# A nanobody against a 3-hydroxyisobutyrate dehydrogenase-like protein

The nanobody covered a largely helical surface, edged by a loop, on a 3-hydroxyisobutyrate dehydrogenase-like NAD-binding domain-containing protein from Synergistales. Every structure and every effect on binding described here was computed, not measured.

Target sequence: MFFIGEEVGMGQSMKAVNQLLFGVQMVAMAEAVVFAEKSGIPPNRVFEVISNCAGCSNVFMSRMPSVIKRDFSTRSTLDIQVKDMNICLQAGEKNQAPLFLTSVAKEIFKLARKDIDPREDSSAVVKFYENLAGVDPEKL

Starting nanobody sequence: EVQLVESGGGQVETGGSLRLSCQASGSLLDDDALAWFRQRPGKEREFVATIQVGNSVLTYGSSVKGRFTISRDNAKSTVYLQMNSLKPEDTAVYYCYANNEWFNSWGQGTQVTVSS

Structure prediction before any mutation:
């Protein structure tokens, strides 16, 4: 899909805002899934229930199916998330905009790609959380 | 902005089948998250099925798994929901949903009524 119709200057700033939310929400989703798994709630049940709750987001809807199927092929990679978080943080530093959650998300993506193929989809960040918590998704 | 228009709804007897279609106003890409939701009378909208990454990532709600099949045809900008072995509890307004990094869109809905 070719990009169409953005305002000059505003379009690039708005892309950064969108990518900030995308990256932060991806990390939040991964953390929430593993939190649920530690309580004995499988990812498919989390998806079925939370898709109808206030905690749902477009990121949650678009990426939980990949987590459930363990299919982390294609789309937006872990490496891209590190790059996008850096772009957001650089802009925030220049404009004096405080970015706490973005900083945490960046570091989590950086740590995740140490043990996870950085070309996998960014939702593979769930594997980072699974490893930290000692969760085996195959045994749920 | 992408508009989504559902069709194929109607009335069918228990055990019957229907095929829903969702026409998108723009091109659909493999990376687009495409899904069907439904809203049963007096209930909150609930997840039915999703298809992502072309046809490689498919997930179904527990109440429809094994009976419903989601598919897509990007050349026709169309998403389908094949509904087999329909039950009265499948009576709902069915909504098409599309999402990517830049947009999300909901269709207006199509009514499916399953009679006893």
């Amino acid at each position: 899909m070719f990009f169409i119709g953005e305002e000059v200057g505003m379009g690039q700033s708005m892309k950064a805002v969108n990518q900030l939310l995308f990256g932060v929400q991806m990390v939040a989703m991964a953390e929430a899934v593993v939190f649920a798994e530690k309580s004995g709630i499988p990812p498919n049940r989390v998806f079925e229930v939370i898709s109808n709750c206030a905690g749902c987001s477009n990121v949650f809807m678009s990426r939980m199916p990949s987590v459930i199927k363990r299919d982390f092929s294609t789309r937006s990679t872990l490496d891209i998330q590190v790059k996008d978080m850096n772009i957001c943080l650089q802009a925030g530093e220049k404009n004096q905009a405080p970015l706490f959650l973005t900083s945490v998300a960046k570091e989590i993506f950086k740590l995740a790609r140490k043990d996870i193929d950085p070309r996998e989809d960014s939702s593979a960040v769930v594997k980072f959380y699974e490893n930290l918590a000692g969760v085996d998704p195959e045994k749920l | 902005e992408v508009q989504l228009v559902e069709s194929g709804g109607g009335q069918v007897e228990t055990g019957g089948s229907l095929r829903l279609s969702c026409q998108a106003s723009g091109s659909l890409l493999d990376d687009d998250a495409l899904a069907w939701f439904r809203q049963r009378p007096g209930k909150e909208r609930e997840f039915v099925a999703t298809i992502q990454v072309g046809n490689s990532v498919l997930t179904y709600g527990s109440s429809v798994k094994g009976r419903f099949t989601i598919s897509r045809d990007n050349a026709k900008s169309t998403v389908y929901l094949q509904m087999n072995s329909l039950k009265p509890e499948d009576t709902a307004v069915y909504y098409c949903y599309a999402n990517n990094e830049w947009f999300n869109s909901w269709g207006q809905g199509t009514q499916v009524t399953v009679s006893s």

Residues are numbered sequentially along each chain, without an antibody numbering scheme. On the target, the nonpolar F47, M61, P65 and I68 lay among polar helix residues such as N58, S62, S66 and K69, while the loop contributed D71 and R75. The binder's CDR1 reached R75, CDR2 lay over P65, CDR3 met N18 and N58, and the framework covered target F47 and M61. Each design was built on the incumbent, the best design up to that point, and compared with it.

## S27N and T50D

Together, S27N in CDR1 and T50D in CDR2 were expected to hurt binding. Binder S27 had made no lasting contact, whereas T50 had rested on target P65. The mutant could not be placed reliably, so its contacts were unknown. A carboxylate beside a proline ring may have been costly, but the mutations were not separated.

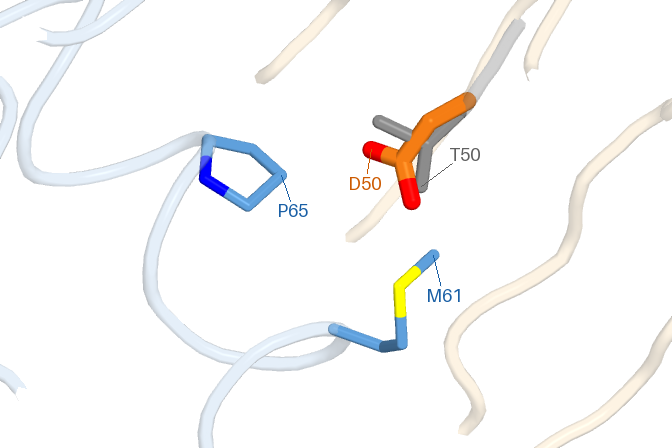
T50D near target M61 and P65, with the old side chain gray, the new one orange and target residues blue. Dashes in these pictures mark polar contacts in a single prediction; only those that persist from model to model count as bonds in the text.

## S56I

The CDR2 mutation S56I was also expected to hurt. The serine had only grazed target D71, and the isoleucine design gave no trustworthy complex. So slight an original contact did little to explain the loss.

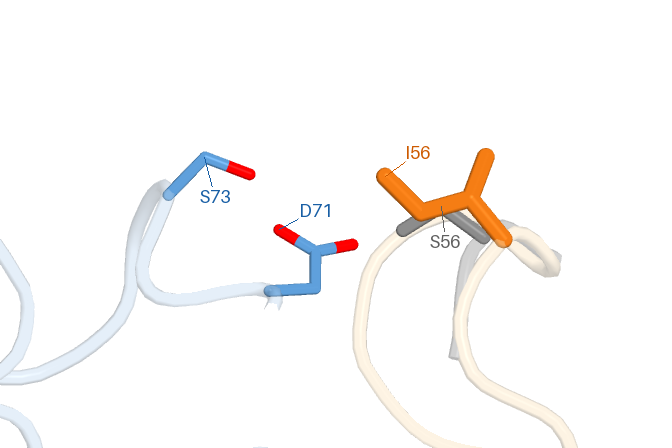
S56I with target D71 and S73.

## V53I

Lengthening a CDR2 side chain with V53I was expected to make little difference. Valine had leaned on target R75, but isoleucine found no steady partner. Binder D31 exchanged its packing on R75 for a salt bridge to target R63, one of several shifts that may have offset one another. The starting design remained the incumbent.

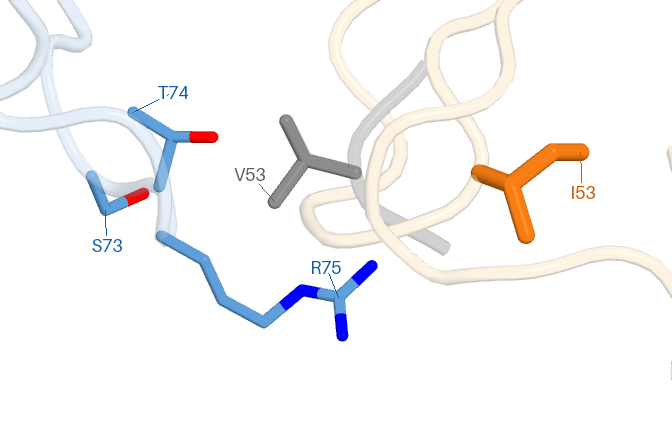
V53I beside target S73, T74 and R75.

## N104L

In CDR3, N104L left predicted binding about the same and was not kept. The asparagine had packed against target N58 and hydrogen-bonded to it, whereas leucine hardly reached it. Either that bond was worth little, or new contacts from binder F47 to target N52 and M61 compensated.

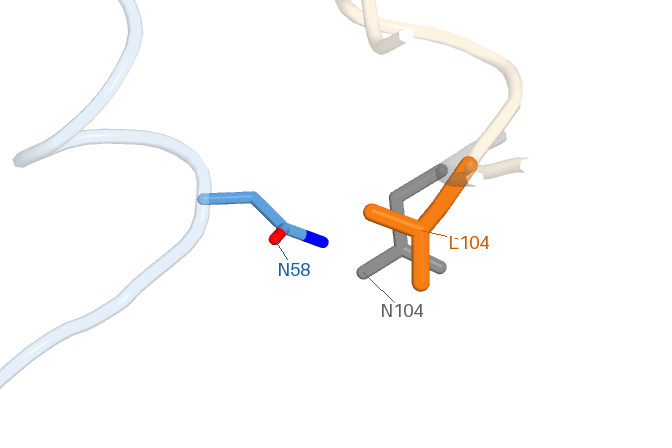
N104L and target N58.

## Q52I

Q52I, in CDR2, was expected neither to help nor to hurt. Glutamine had hydrogen-bonded to target R75 and the M61 backbone while lying against target S62 and P65. Isoleucine only packed against R75, and binder V57 gained contact with target K69. The mutation was dropped, but it suggested that the glutamine's hydrogen bonds were dispensable.

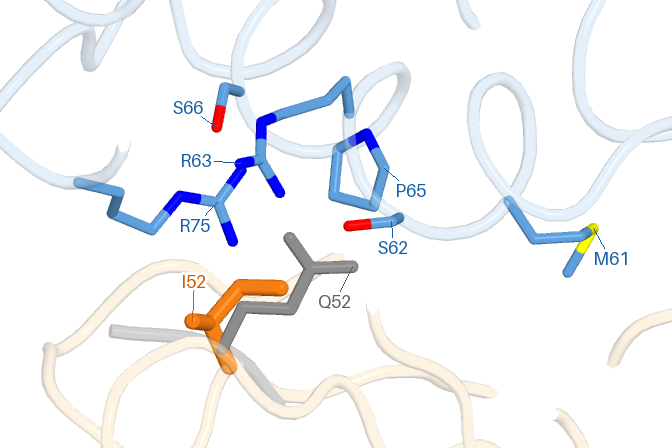
Q52I among target M61, S62, R63, P65, S66 and R75.

## T59V

The CDR2 mutation T59V was expected to help greatly. Threonine had merely brushed target P65 and I68, whereas valine nestled against target F47, P65, I68 and K69. Binder V57 also reached K69. Valine has nearly the shape of threonine, with a methyl in place of the hydroxyl, so the gain probably came from matching a nonpolar patch without burying a polar group. This design became the incumbent.

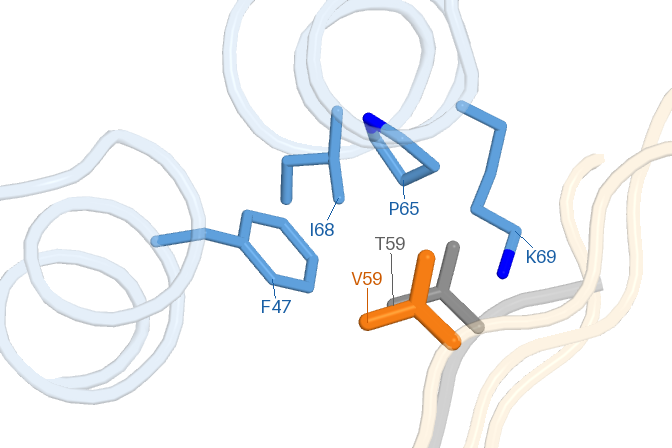
T59V facing target F47, P65, I68 and K69.

## G54F

Adding an aromatic ring to CDR2 with G54F was expected to help, and the mutation was carried forward. Glycine had made no stable contact, while phenylalanine lay against target R63 and R75. Arginine offers a flat, charged group and an aliphatic stem, both plausible partners for a ring. Nearby, binder Q52 shifted its hydrogen bonding to target S66 and the S62 backbone, and binder D31 and T50 lost their packing on R75 and P65, respectively.

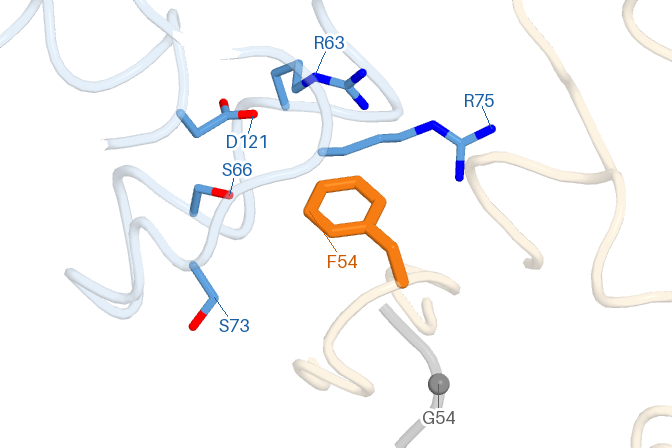
G54F with target R63, S66, S73, R75 and D121, the old binder laid onto the new pose.

## Q52E and V59T

Combining Q52E with the reversion V59T was expected to hurt badly, and no dependable binding geometry emerged. The reversion removed the valine that had fitted against target F47, P65, I68 and K69, which alone might have accounted for much of the loss. Glutamate also put a charge where glutamine had met target S62, P65 and S66, but its share could not be isolated.

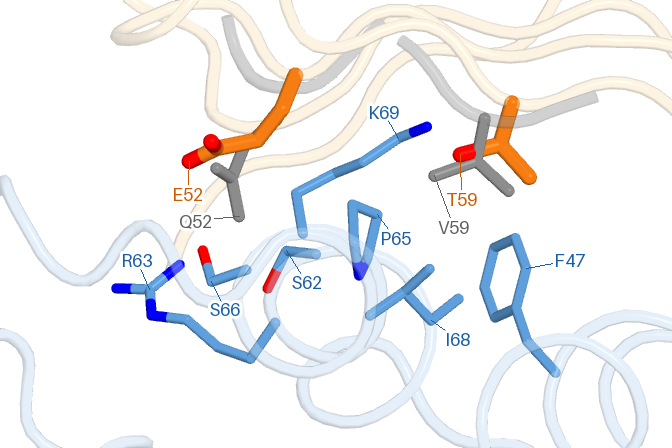
Q52E and V59T with target F47, S62, R63, P65, S66, I68 and K69.

## Q52L and L58E

The CDR2 pair Q52L and L58E was expected to help, and both mutations entered the incumbent. Leucine gave up the glutamine's hydrogen bonds and packed on target S62 and P65. Binder T50 regained P65, and binder N55 formed a hydrogen bond to target S66. Binder position 58 only skimmed target K69 before and after, though glutamate may have added some electrostatic attraction. Better nonpolar coverage of P65 was a plausible explanation, but neither mutation was tested alone.

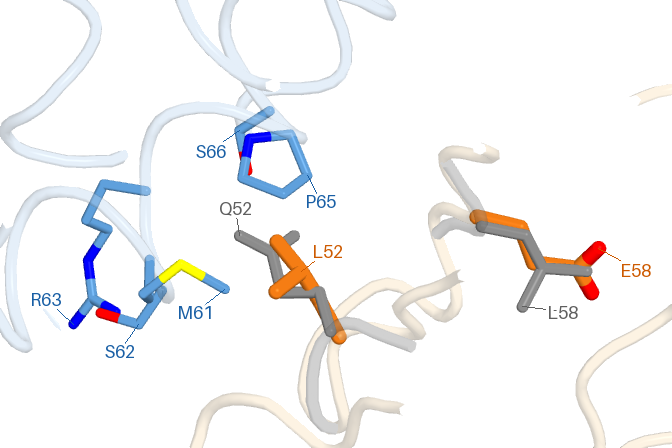
Q52L and L58E, shown with target M61, S62, R63, P65 and S66.

## V57Y and V59D

A design with V57Y and V59D was expected to hurt severely. Binder V57 had covered target P65, K69 and D71, and V59 had occupied the adjoining nonpolar patch. The new complex was too uncertain to interpret. Tyrosine may have been too bulky, and aspartate would have paid heavily to shed its water beside target F47 and I68.

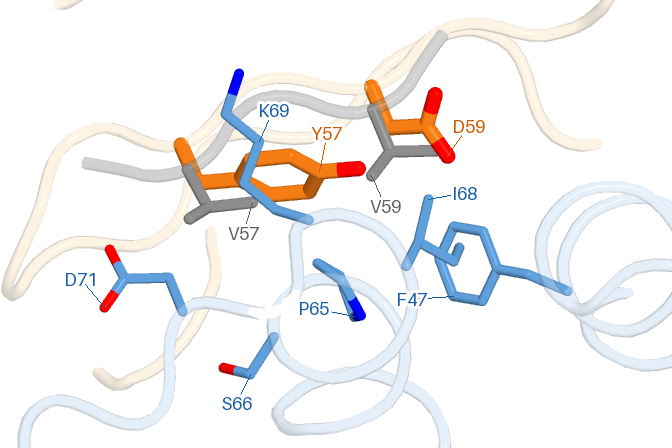
V57Y and V59D with target F47, P65, S66, I68, K69 and D71.

## V57S

On its own, V57S was expected to hurt substantially. Serine lost the valine's contact with target P65 and scarcely reached K69 and D71. Binder N55 lost its hydrogen bonds to target S66 and the D71 backbone, and binder F54 slid from target R63 toward S73. New hydrogen bonds elsewhere did not compensate. The valine seemed both to bury surface and to hold CDR2 in place.

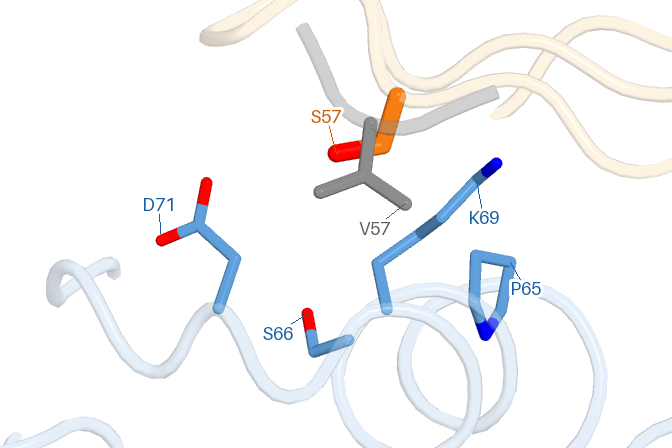
V57S beside target P65, S66, K69 and D71.

## V59H

With V59H, the mutation was again expected to hurt. Histidine kept the valine's contacts with target F47 and I68 and reached target N44, but lost P65 and K69. Binder F54 also left target R63. The larger, more polar ring apparently fitted the patch less well, even though binder K65 no longer sat close to the like charge of target K69.

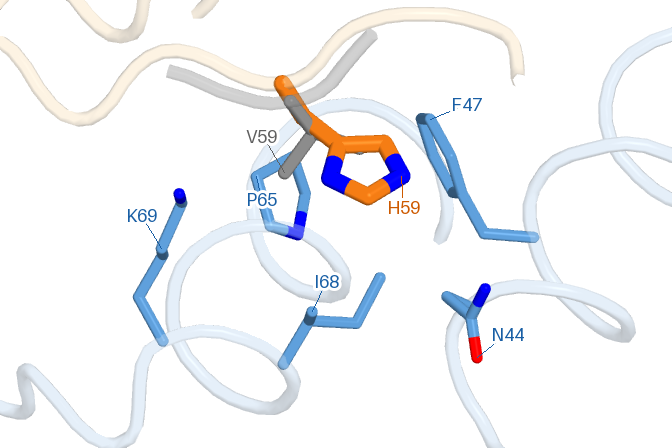
V59H among target N44, F47, P65, I68 and K69.

## V57M and E101H

V57M in CDR2 and E101H in CDR3 were jointly expected to hurt. Methionine retained the valine's partners and added target S66. Histidine kept the glutamate's contacts with target N18 and F22 and added hydrogen bonds to N18 and Q19. However, binder T50 lost target P65, F54 lost R63, and N55 lost its bond to S66. The local gains may have come at the cost of the fit of CDR2, though neither mutation could be singled out.

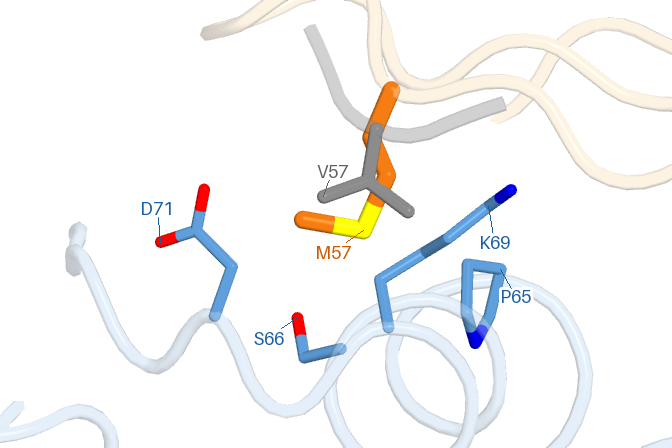
V57M with target P65, S66, K69 and D71.

## L29Y and N99S

Pairing L29Y in CDR1 with N99S in CDR3 was expected to hurt. Binder position 29 hydrogen-bonded to target R75 through its backbone with either side chain. Binder N99 had packed on target N58 and bonded to its backbone, whereas the shorter serine made only glancing contact. That was the visible loss, although a cost from tyrosine could not be excluded.

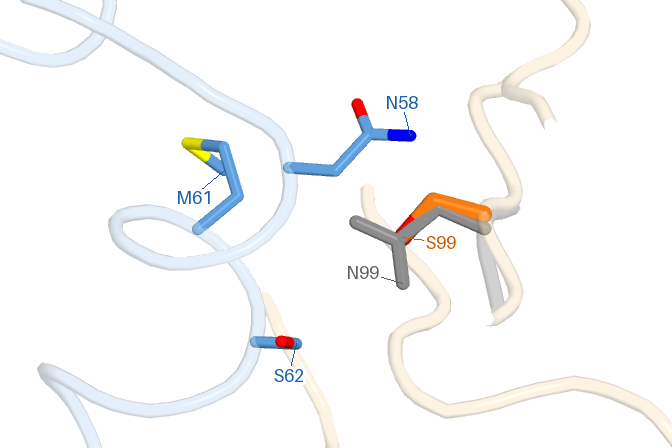
N99S near target N58, M61 and S62.

## T50M

T50M was expected to hurt considerably. Like threonine, methionine touched target F47 and P65, and it also reached M61. Yet binder Y97 lost its packing on M61, N99 lost its packing on target N58, and N55 lost its bond to target S66. The longer side chain probably crowded the centre of the interface and displaced its neighbours.

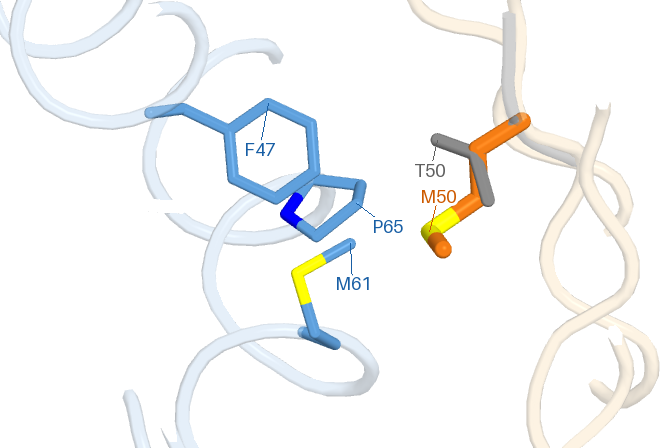
T50M against target F47, M61 and P65.

## N55H

For N55H in CDR2, the expected effect was to hurt binding sharply. Asparagine had hydrogen-bonded to target S66 and the D71 backbone while resting against D71. Histidine made none of these contacts and lay against target S73 instead, while binder F54 lost target R63. The ring presumably could not reproduce the bonding geometry of the compact amide.

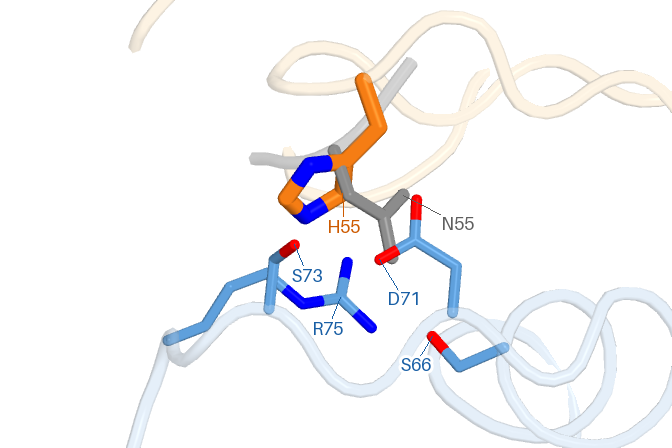
N55H with target S66, D71, S73 and R75.

## The design with Q52L, G54F, L58E and T59V

The best design overall carried Q52L, G54F, L58E and T59V, all in CDR2. It was predicted to bind far better than the starting nanobody, with a confidently modelled interface.

Final nanobody sequence: EVQLVESGGGQVETGGSLRLSCQASGSLLDDDALAWFRQRPGKEREFVATILVFNSVEVYGSSVKGRFTISRDNAKSTVYLQMNSLKPEDTAVYYCYANNEWFNSWGQGTQVTVSS

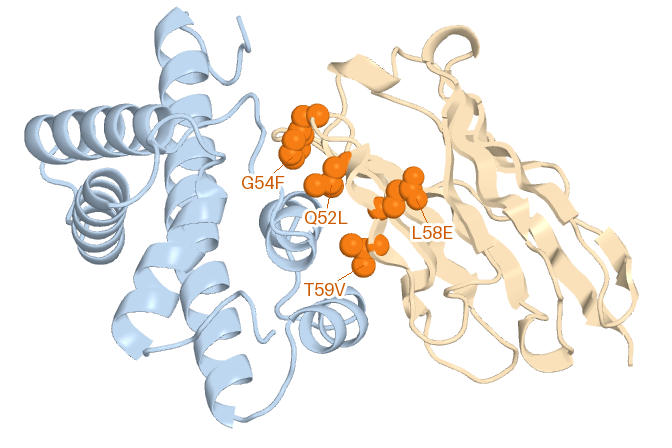
The whole final complex, with the target pale blue, the binder pale orange and side chains that differ from the start as orange spheres.

## What the target asked of a binder

The predictions favored compact nonpolar side chains around target P65. Valine at binder position 59 suited the patch formed by target F47, P65, I68 and K69, and valine at 57 continued that coverage toward D71. Threonine at 50 and leucine at 52 flanked the proline, although the leucine's benefit was seen only together with L58E.

Beside this core, the models favored an aromatic ring at binder position 54 against target R63 and R75, and asparagine at 55 to bond with target S66 and the D71 backbone. With less certainty, they supported keeping binder N99 against target N58.

The predictions argued against polar side chains at binder positions 57 and 59, methionine at 50, histidine at 55 and isoleucine at 56. Extra contacts at a mutated position were not enough when neighbouring residues lost their own.